# Nanobody mutations against a Xanthobacter DUF4412 protein

The target is a DUF4412 domain-containing protein from Xanthobacter; the sequence used may represent only one domain.

Target sequence: MPALAVAAGVLGLGLSPANADPVPLPTTDFSLKADLKRGGTIDIAHSQGRMRVEIQKPNIPGSMVGIIDLKARSMVVRTPNLPTMAVEIELPPEYVLGALTGTGLRVGEDKVAGEACDLWKIDPQMKSALGPTTACITPDGIALRTAVEIKGTKQTVFEATTLTRGPQDQAQFQLPPGIQVVKVPKGKIGSALGIPGLGGGPADMAQPPAPGPATKP

The site combines hydrophobic strand residues, neighbouring loops and a helical segment near the C terminus. The binder is a nanobody (VHH) that initially contacts it through all three complementarity-determining regions (CDRs).

Starting nanobody: QVQLVESGGGSVQAGGSLRLSCAASGNTFILFTMGWFRQGPGKEREGVASISTILDLTYYTDSVKGRFTISQDNAKNTIYLQMNSLKPEDTAMYFCAGGLIWLGTSLRPEDYDYWGRGTQVTVSS

The predicted pose of the binder on its target:
Amino acid sequence: MPALAVAAGVLGLGLSPANADPVPLPTTDFSLKADLKRGGTIDIAHSQGRMRVEIQKPNIPGSMVGIIDLKARSMVVRTPNLPTMAVEIELPPEYVLGALTGTGLRVGEDKVAGEACDLWKIDPQMKSALGPTTACITPDGIALRTAVEIKGTKQTVFEATTLTRGPQDQAQFQLPPGIQVVKVPKGKIGSALGIPGLGGGPADMAQPPAPGPATKP
Amino acid sequence: QVQLVESGGGSVQAGGSLRLSCAASGNTFILFTMGWFRQGPGKEREGVASISTILDLTYYTDSVKGRFTISQDNAKNTIYLQMNSLKPEDTAMYFCAGGLIWLGTSLRPEDYDYWGRGTQVTVSS
């Protein structure tokens, strides 16, 4: 037995290889596409820490659109049935398509959509929502595939079919004029949208005056 | 507006099976995440299973893993809970829930905006 070299390995120091690294975030402009498993498409664009995620499902007219600010950690969601409104929510730490935040370990390499990427094992972070446990991320921070392990099996959440790097039209990361943005706490979106029977938030009660001109729509 | 209606509850002996259904109507395309919750006598409502309707991802509380299966039928705007190997401790009122949890799942009741009235499941020893 190789006693002294193995003794260095035996020091139990290999039991604590806690060299988790920040997962890289995107540093370039890009667009990508993915297919939904039950039909439909995901289209993603990124520029300068802002993302647009557009989801189109079969037999639903129009698109569901999320506009994400990765630095501010916010997401603004529009749906076709509420054409004059958008809902702003806090961006969940683990729910960003095409980009992923967190820490983990590089464990290998792969290729997705013709692109080389590093395989990452992602540290678990939250119990309230299930996030990716593995991902394939390019050196410039583009998450091309994410997956979770559920019931001892790995399920792919998202896998890009195409990736194109290059300048993005900045208008796509802005809301059209005339859209009202309503900020809501997590889990209260129905109340904030004024849907009948779900009531409003504090605005339905005797509320103190809002700071500044709250009626400047 | 969204309405959720559960069905398929009933009484069964331990070891038996039941299949719950939850039919959604109205503006159902805003239901990005759906789930099953339950509330037993004198207990708080707890998450049982959740599904991302967009990504078809599923998540289960530990006590039902391997016995319960959540699934969806997009053409009918319906989710299901297949419950096998039922135990007396599974006795509860089961609720269907839906919410705008973008591209994820959750077993937290406060993350859901729409609720059905529930269907009773009773498992005898």
């Amino acid at each position: 037995m190789p006693a002294l070299a193995v003794a260095a390995g035996v020091l139990g120091l290999g039991l604590s290889p806690a060299n988790a690294d920040p997962v890289p975030l995107p540093t370039t402009d890009f667009s990508l596409k993915a297919d939904l498993k039950r039909g439909g498409t995901i289209d993603i664009a990124h520029s300068q820490g802002r993302m647009r995620v557009e989801i189109q499902k079969p037999n639903i007219p129009g698109s569901m659109v999320g506009i994400i600010d990765l630095k501010a950690r916010s997401m603004v969601v529009r749906t076709p049935n509420l054409p004059t409104m958008a809902v702003e929510i806090e961006l969940p730490p683990e729910y960003v398509l095409g980009a992923l935040t967190g820490t983990g370990l590089r464990v290998g390499e792969d290729k997705v959509a013709g692109e080389a990427c590093d395989l990452w094992k992602i540290d678990p972070q939250m119990k309230s929502a299930l996030g990716p446990t593995t991902a394939c991320i390019t050196p410039d921070g583009i998450a091309l595939r994410t997956a979770v392990e559920i019931k001892g099996t790995k399920q792919t959440v998202f896998e890009a079919t195409t990736l194109t790097r290059g300048p993005q039209d900045q208008a796509q990361f802005q809301l059209p004029p005339g859209i009202q943005v309503v900020k809501v706490p997590k889990g209260k979106i129905g109340s904030a949208l004024g849907i009948p029977g779900l009531g409003g938030g504090p605005a339905d009660m005797a509320q103190p005056p809002a700071p500044g001109p709250a009626t400047k729509p | 507006q969204v309405q959720l209606v559960e069905s398929g509850g009933g009484s069964v002996q331990a070891g038996g099976s039941l299949r719950l259904s939850c039919a959604a109507s109205g503006n159902t395309f805003i239901l990005f995440t759906m789930g099953w919750f339950r509330q037993g006598p004198g207990k708080e409502r707890e998450g049982v299973a959740s599904i991302s309707t967009i990504l078809d991802l599923t998540y289960y509380t530990d006590s039902v893993k391997g016995r319960f299966t959540i699934s969806q039928d997009n053409a009918k705007n319906t989710i299901y809970l297949q419950m096998n190997s039922l135990k007396p401790e599974d006795t509860a009122m089961y609720f269907c829930a839906g919410g705008l949890i973008w591209l994820g799942t959750s077993l937290r009741p406060e993350d859901y905006d729409y609720w059905g009235r529930g269907t009773q499941v009773t498992v005898s020893s």

All structures and binding effects described here are computed rather than measured. Numbering is sequential along each chain, not by an antibody scheme. Mutations are always in the binder, and each variant is compared with the parent sequence, the best design up to that point.

## T53I + L55H + L100V

In CDR2, T53 grazes target K57, and L55 grazes target L36, I42 and V157; in CDR3, L100 rests on target I189. The variant ranks far lower, with no reliable binding mode. Polar histidine may suit the hydrophobic patch poorly, but the mutations cannot be separated.

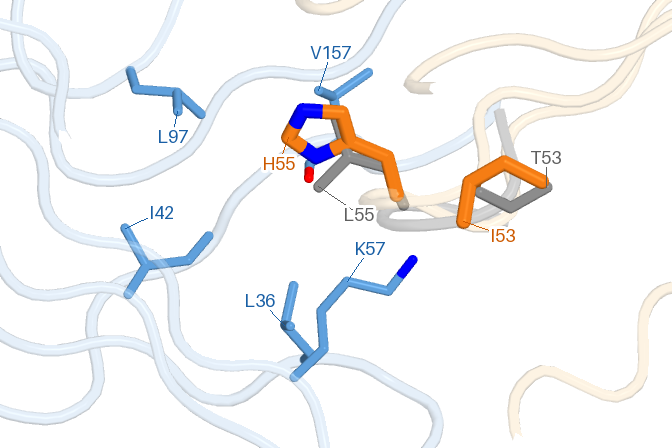
L55H and T53I near target L36, I42, K57 and V157, with old side chains gray, new ones orange and target residues blue. These views use one predicted model apiece and draw its polar contacts as dashes; only those that persist from model to model count as bonds in the text.

## I30V + R108T + D111Q

CDR1 residue I30 brushes target T79 and N81. In CDR3, R108 contacts target S128 near the like-charged K186, and D111 grazes target K186 and G187. The combination is predicted to diminish binding. The binder shifts, V30 reaching target L198 and Q111 target K216, while T108 has no lasting partner. Removing a possible charge repulsion is apparently not enough.

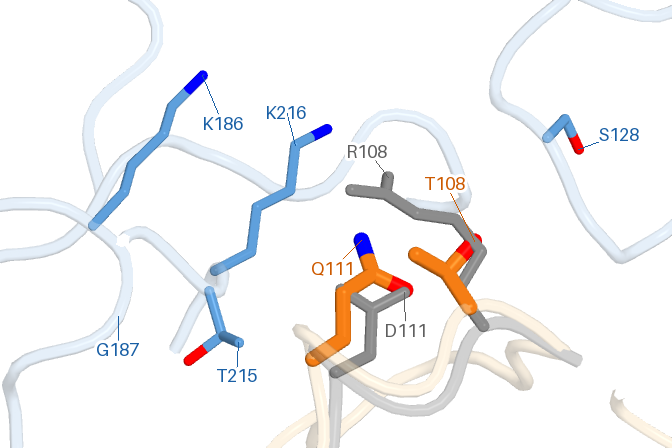
D111Q and R108T with target S128, K186, G187 and K216.

## D56W + W102I + E110N

D56 lies against target R38, W102 against target M64 and M75, and E110 skims target G187. This variant scores far below the parent and yields no dependable complex. Replacing an acid beside arginine with a bulky ring is one plausible cost.

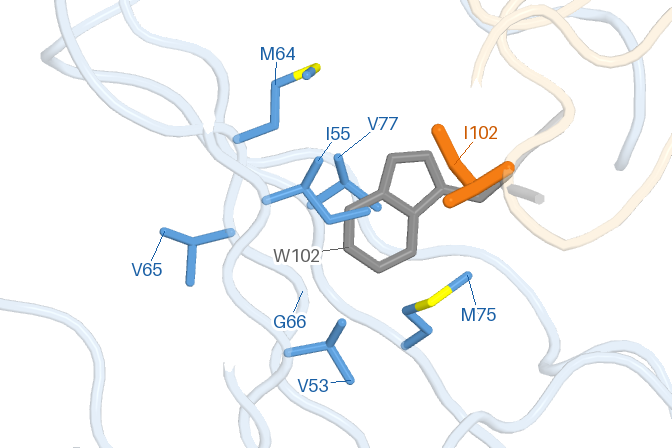
W102I, laid onto the earlier pose, with target I55, M64 and M75.

## L100T

L100 rests against target I189. Threonine is predicted to be neutral, and the parent is kept. T100 retains only a glancing contact, while a shift separates binder R108 from target K186, possibly offsetting the loss.

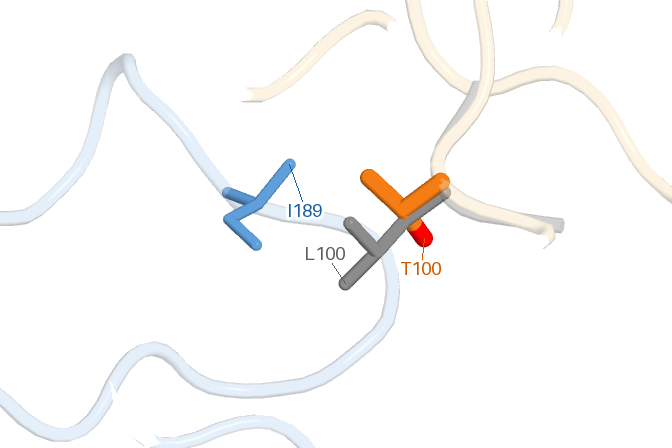
L100T beside target I189, with the old binder laid onto the new pose.

## F29Y + L55F + D113F

F29 contacts target I60, P80 and N81; L55 grazes target L36, I42 and V157; D113 hydrogen-bonds to the backbone of target I189. The variant comes out ahead in the prediction and becomes the parent.

In an adjusted pose, Y29 lies against target K57, I60, T79 and P80 and hydrogen-bonds to the backbone of P61 and G62. F55 packs against target L36, L97 and V157, and F113 against target I189 and S191. Binder T53 also hydrogen-bonds to target K57. Fuller hydrophobic coverage and the added hydroxyl probably help, although no mutation can be credited individually.

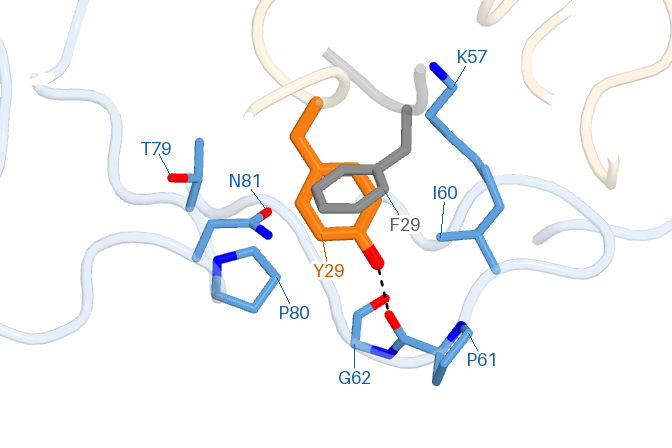
F29Y with target K57, I60, P61, G62, T79 and P80.

## L103K

CDR3 residue L103 sits against target E94. Lysine is predicted to be deleterious. K103 forms no salt bridge with E94, merely brushing target L130, and binder T105 loses its L130 contact. Packing seems more useful here than a nominally complementary charge.

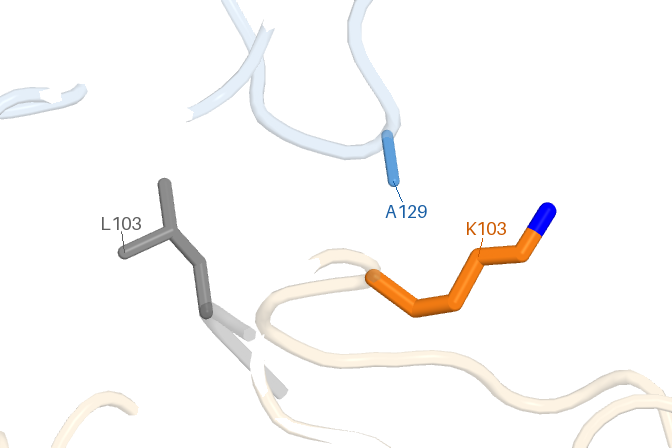
L103K near target A129, with the old binder laid onto the new pose.

## W102L

W102 now contacts target I55, M75, P92, E94, Y95 and L97. Leucine ranks about level with the parent, which is retained. The binder shifts and L102 meets target M64 and L193, suggesting that alternative hydrophobic contacts can replace those of the large ring.

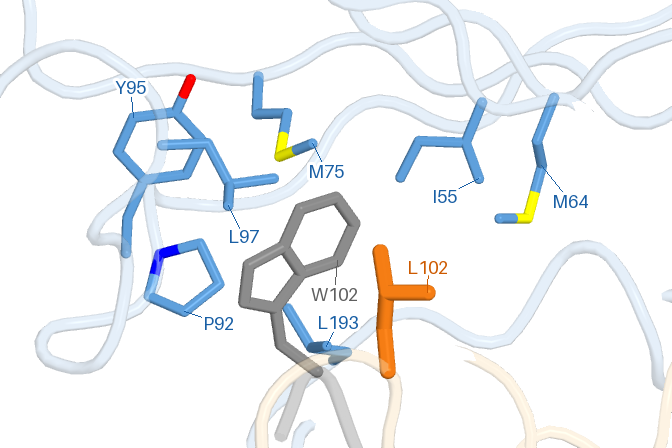
W102L with target I55, M64, M75, Y95, L97 and L193.

## T53Y + L57S + Y59V

In CDR2, T53 hydrogen-bonds to target K57, L57 contacts target I150 and Q155, and Y59 covers target A129, I150 and K151. Predicted binding diminishes sharply, and no credible pose emerges. Added bulk at 53 and reduced hydrophobic surface at 57 and 59 could each contribute.

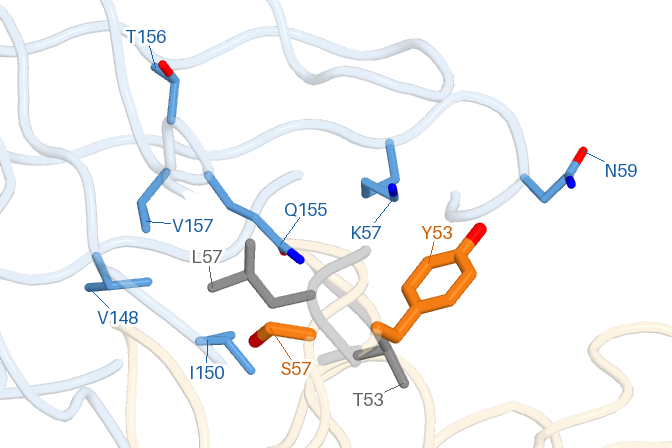
L57S and T53Y with target K57, V148, I150 and Q155.

## L57I + Y59N + W102L

L57 and Y59 share target I150, while W102 occupies the patch around target M75 and Y95. This variant scores above the parent and replaces it. I57 packs against target Q155 and V157, N59 keeps the I150 contact, and L102 only grazes target M64. Because W102L alone is neutral, the gain probably involves the CDR2 mutations, perhaps through a better fit against the target strands.

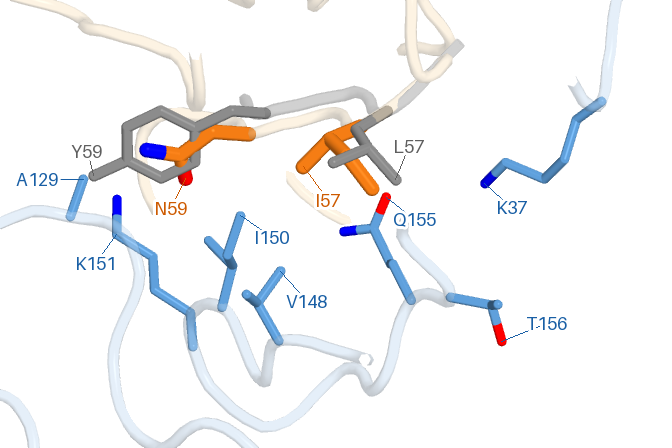
L57I and Y59N with target V148, I150, K151 and Q155.

## G104W + L107W + E110L

In CDR3, G104 and E110 have no persistent partners, and L107 skims target K151. The variant ranks lower. W104 reaches target E94, V96, L130 and V157, but W107 and L110 make only marginal contacts, and binder L100 leaves target L193. The added bulk may displace the loop from more useful packing.

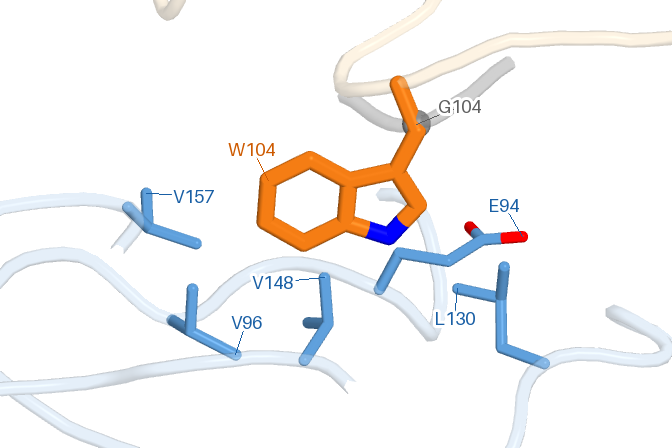
G104W with target E94, V96, L130 and V157.

## N59M + G104R + T105R

Binder N59 contacts target I150, G104 lacks a regular partner, and T105 brushes target A129, L130 and I150. The variant comes out far behind in the prediction. The pose changes and M59 disengages, while R104 meets target E94 and R105 target L130. Adjacent positive charges may be poorly accommodated on this partly hydrophobic surface.

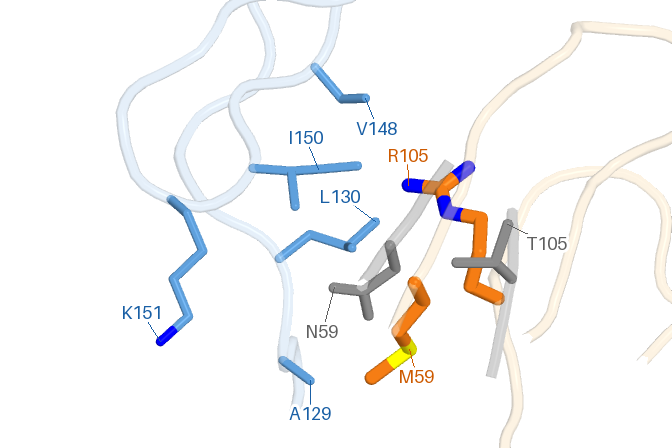
T105R and N59M with target A129, L130, I150 and K151.

## L100T

In the current parent, L100 contacts target G190 and L193. Threonine is again predicted to be neutral and is not adopted. T100 lies against target I189 and L193, and binder residues 53 and 54 gain backbone hydrogen bonds to target K57, while Y29 loses target I60. These changes may roughly cancel.

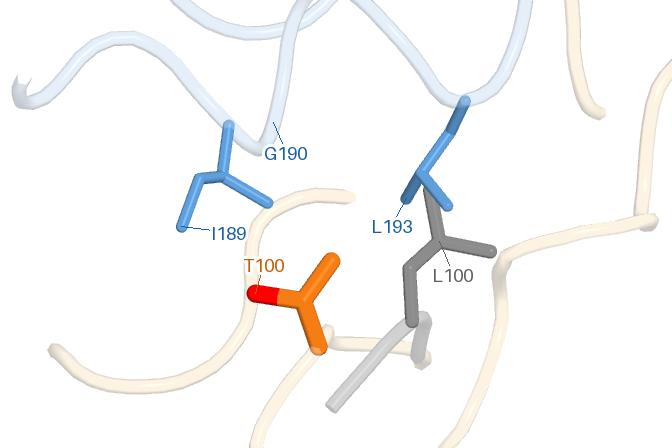
L100T with target I189, G190 and L193.

## N27S + D56E + L102W

CDR1 residue N27 grazes target N81, D56 contacts target K37 and R38, and L102 skims target M64. The combination scores below the parent. S27 remains peripheral, E56 forms a salt bridge with target R38, and W102 packs against target M75 and L97 in a shifted pose. These favorable-looking contacts do not explain the decline.

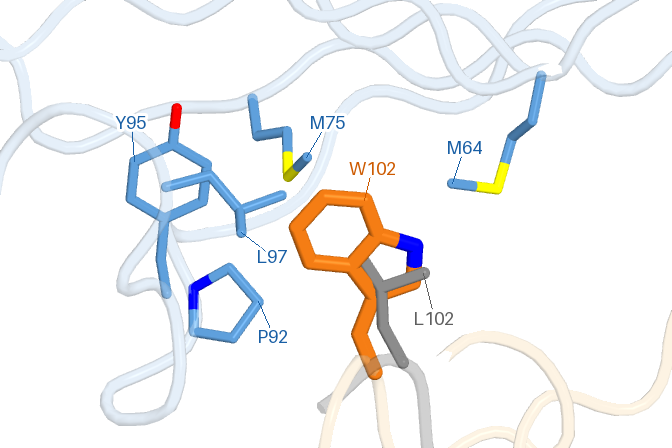
L102W with target M64, M75, Y95 and L97.

## F55I + G104A + P109E

F55 packs against target L36, L97 and V157, and its backbone hydrogen-bonds to target K37; G104 and P109 have no consistent partners. The variant is predicted to be strongly deleterious. I55 keeps only V157, A104 grazes target E94 and A129, and E109 stays unengaged. Binder L100, L103 and F113 also lose contacts. An underfilled pocket at 55 or an altered CDR3 conformation could be responsible.

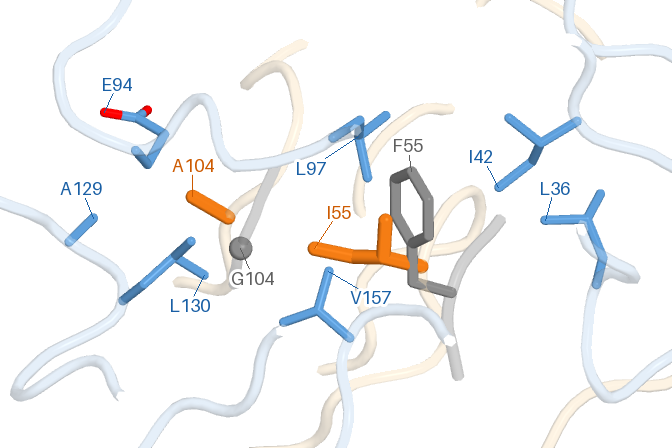
F55I and G104A with target L36, E94, L97, A129 and V157.

## T53Y

T53 now touches target K57 only lightly. Tyrosine alone is predicted to diminish binding. Y53 makes the same faint contact, and the binder shifts. The contacts offer no clear explanation, although the ring may disturb the seating of CDR2.

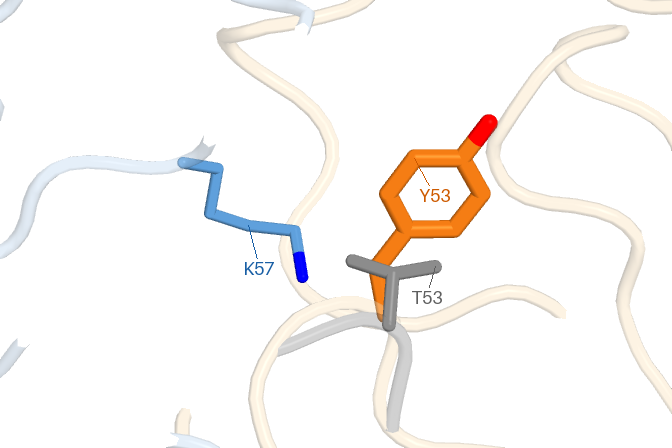
T53Y beside target K57.

## T53R + L103Y + L107G

T53 grazes target K57, L103 rests on target E94, and L107 skims target K151. This variant ranks far below the parent. R53 stays marginal and G107 disengages. Y103 spreads across target M75 and E94 through L97, but binder L100 loses target L193 and F113 loses target G190. Local gains may come at the expense of helix contacts.

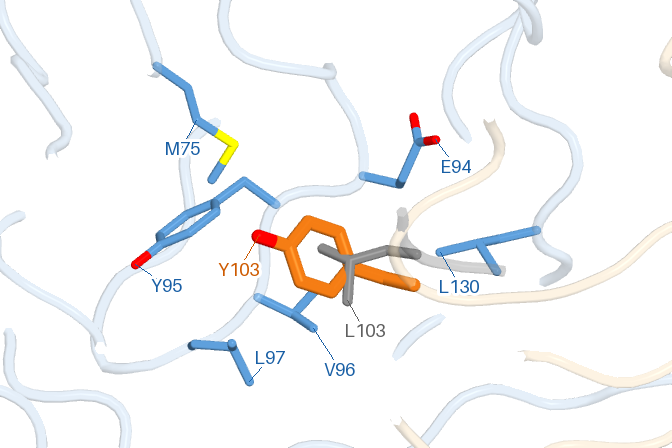
L103Y with target M75, E94, Y95, V96 and L97.

## I30M

I30 makes only slight contact with target N81. Methionine is predicted to boost binding and is carried forward. M30 lightly touches target M64, T79 and L198, while binder V2, Y29 and F113 gain packing on target G199, T79 and L193, respectively. The flexible, unbranched side chain may let its neighbours settle closer.

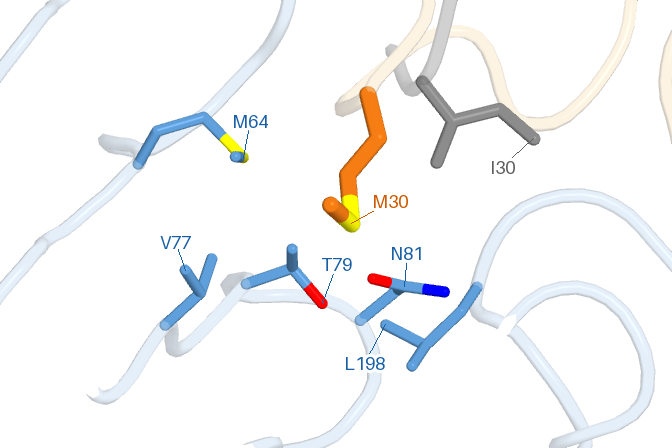
I30M with target M64, T79, N81 and L198.

## Final design and target preferences

The best design carries F29Y + I30M + L55F + L57I + Y59N + W102L + D113F. It ranks far above the starting nanobody, and its interface is predicted with confidence.

Final sequence: QVQLVESGGGSVQAGGSLRLSCAASGNTYMLFTMGWFRQGPGKEREGVASISTIFDITNYTDSVKGRFTISQDNAKNTIYLQMNSLKPEDTAMYFCAGGLILLGTSLRPEDYFYWGRGTQVTVSS

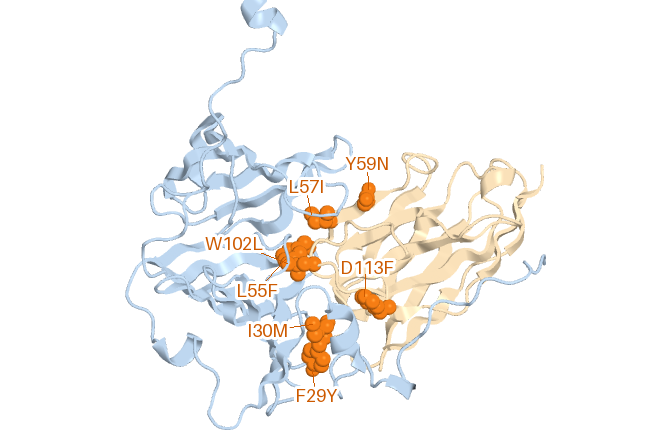
The final complex, with the target pale blue, the binder pale orange and side chains that differ from the start as orange spheres.

The predictions favor hydrophobic coverage of several target patches at once. In CDR1, tyrosine at 29 covers target I60, M64 and T79 through N81, with flexible methionine beside it at 30. In CDR2, phenylalanine at 55 meets target L36, L97 and V157, an acid at 56 pairs with target R38, and isoleucine at 57 and asparagine at 59 line the strands bearing target V148, I150 and V157. In CDR3, leucine at 103 contacts target E94 and V157, while L100, F113 and Y114 hold the helix around target L193. Framework residues add contacts, including a salt bridge from D62 to target K151. Of the adopted mutations, only I30M shows a predicted benefit in isolation.

Position 100 tolerates threonine, and 102 accepts leucine or tryptophan. The predictions disfavor tyrosine at 53 and lysine at 103. Less certainly, since the evidence comes from combined mutations, they argue against other enlargements at 53, histidine or isoleucine at 55, replacing G104, and bulky CDR3 additions that gain local contacts while loosening those with the target helix.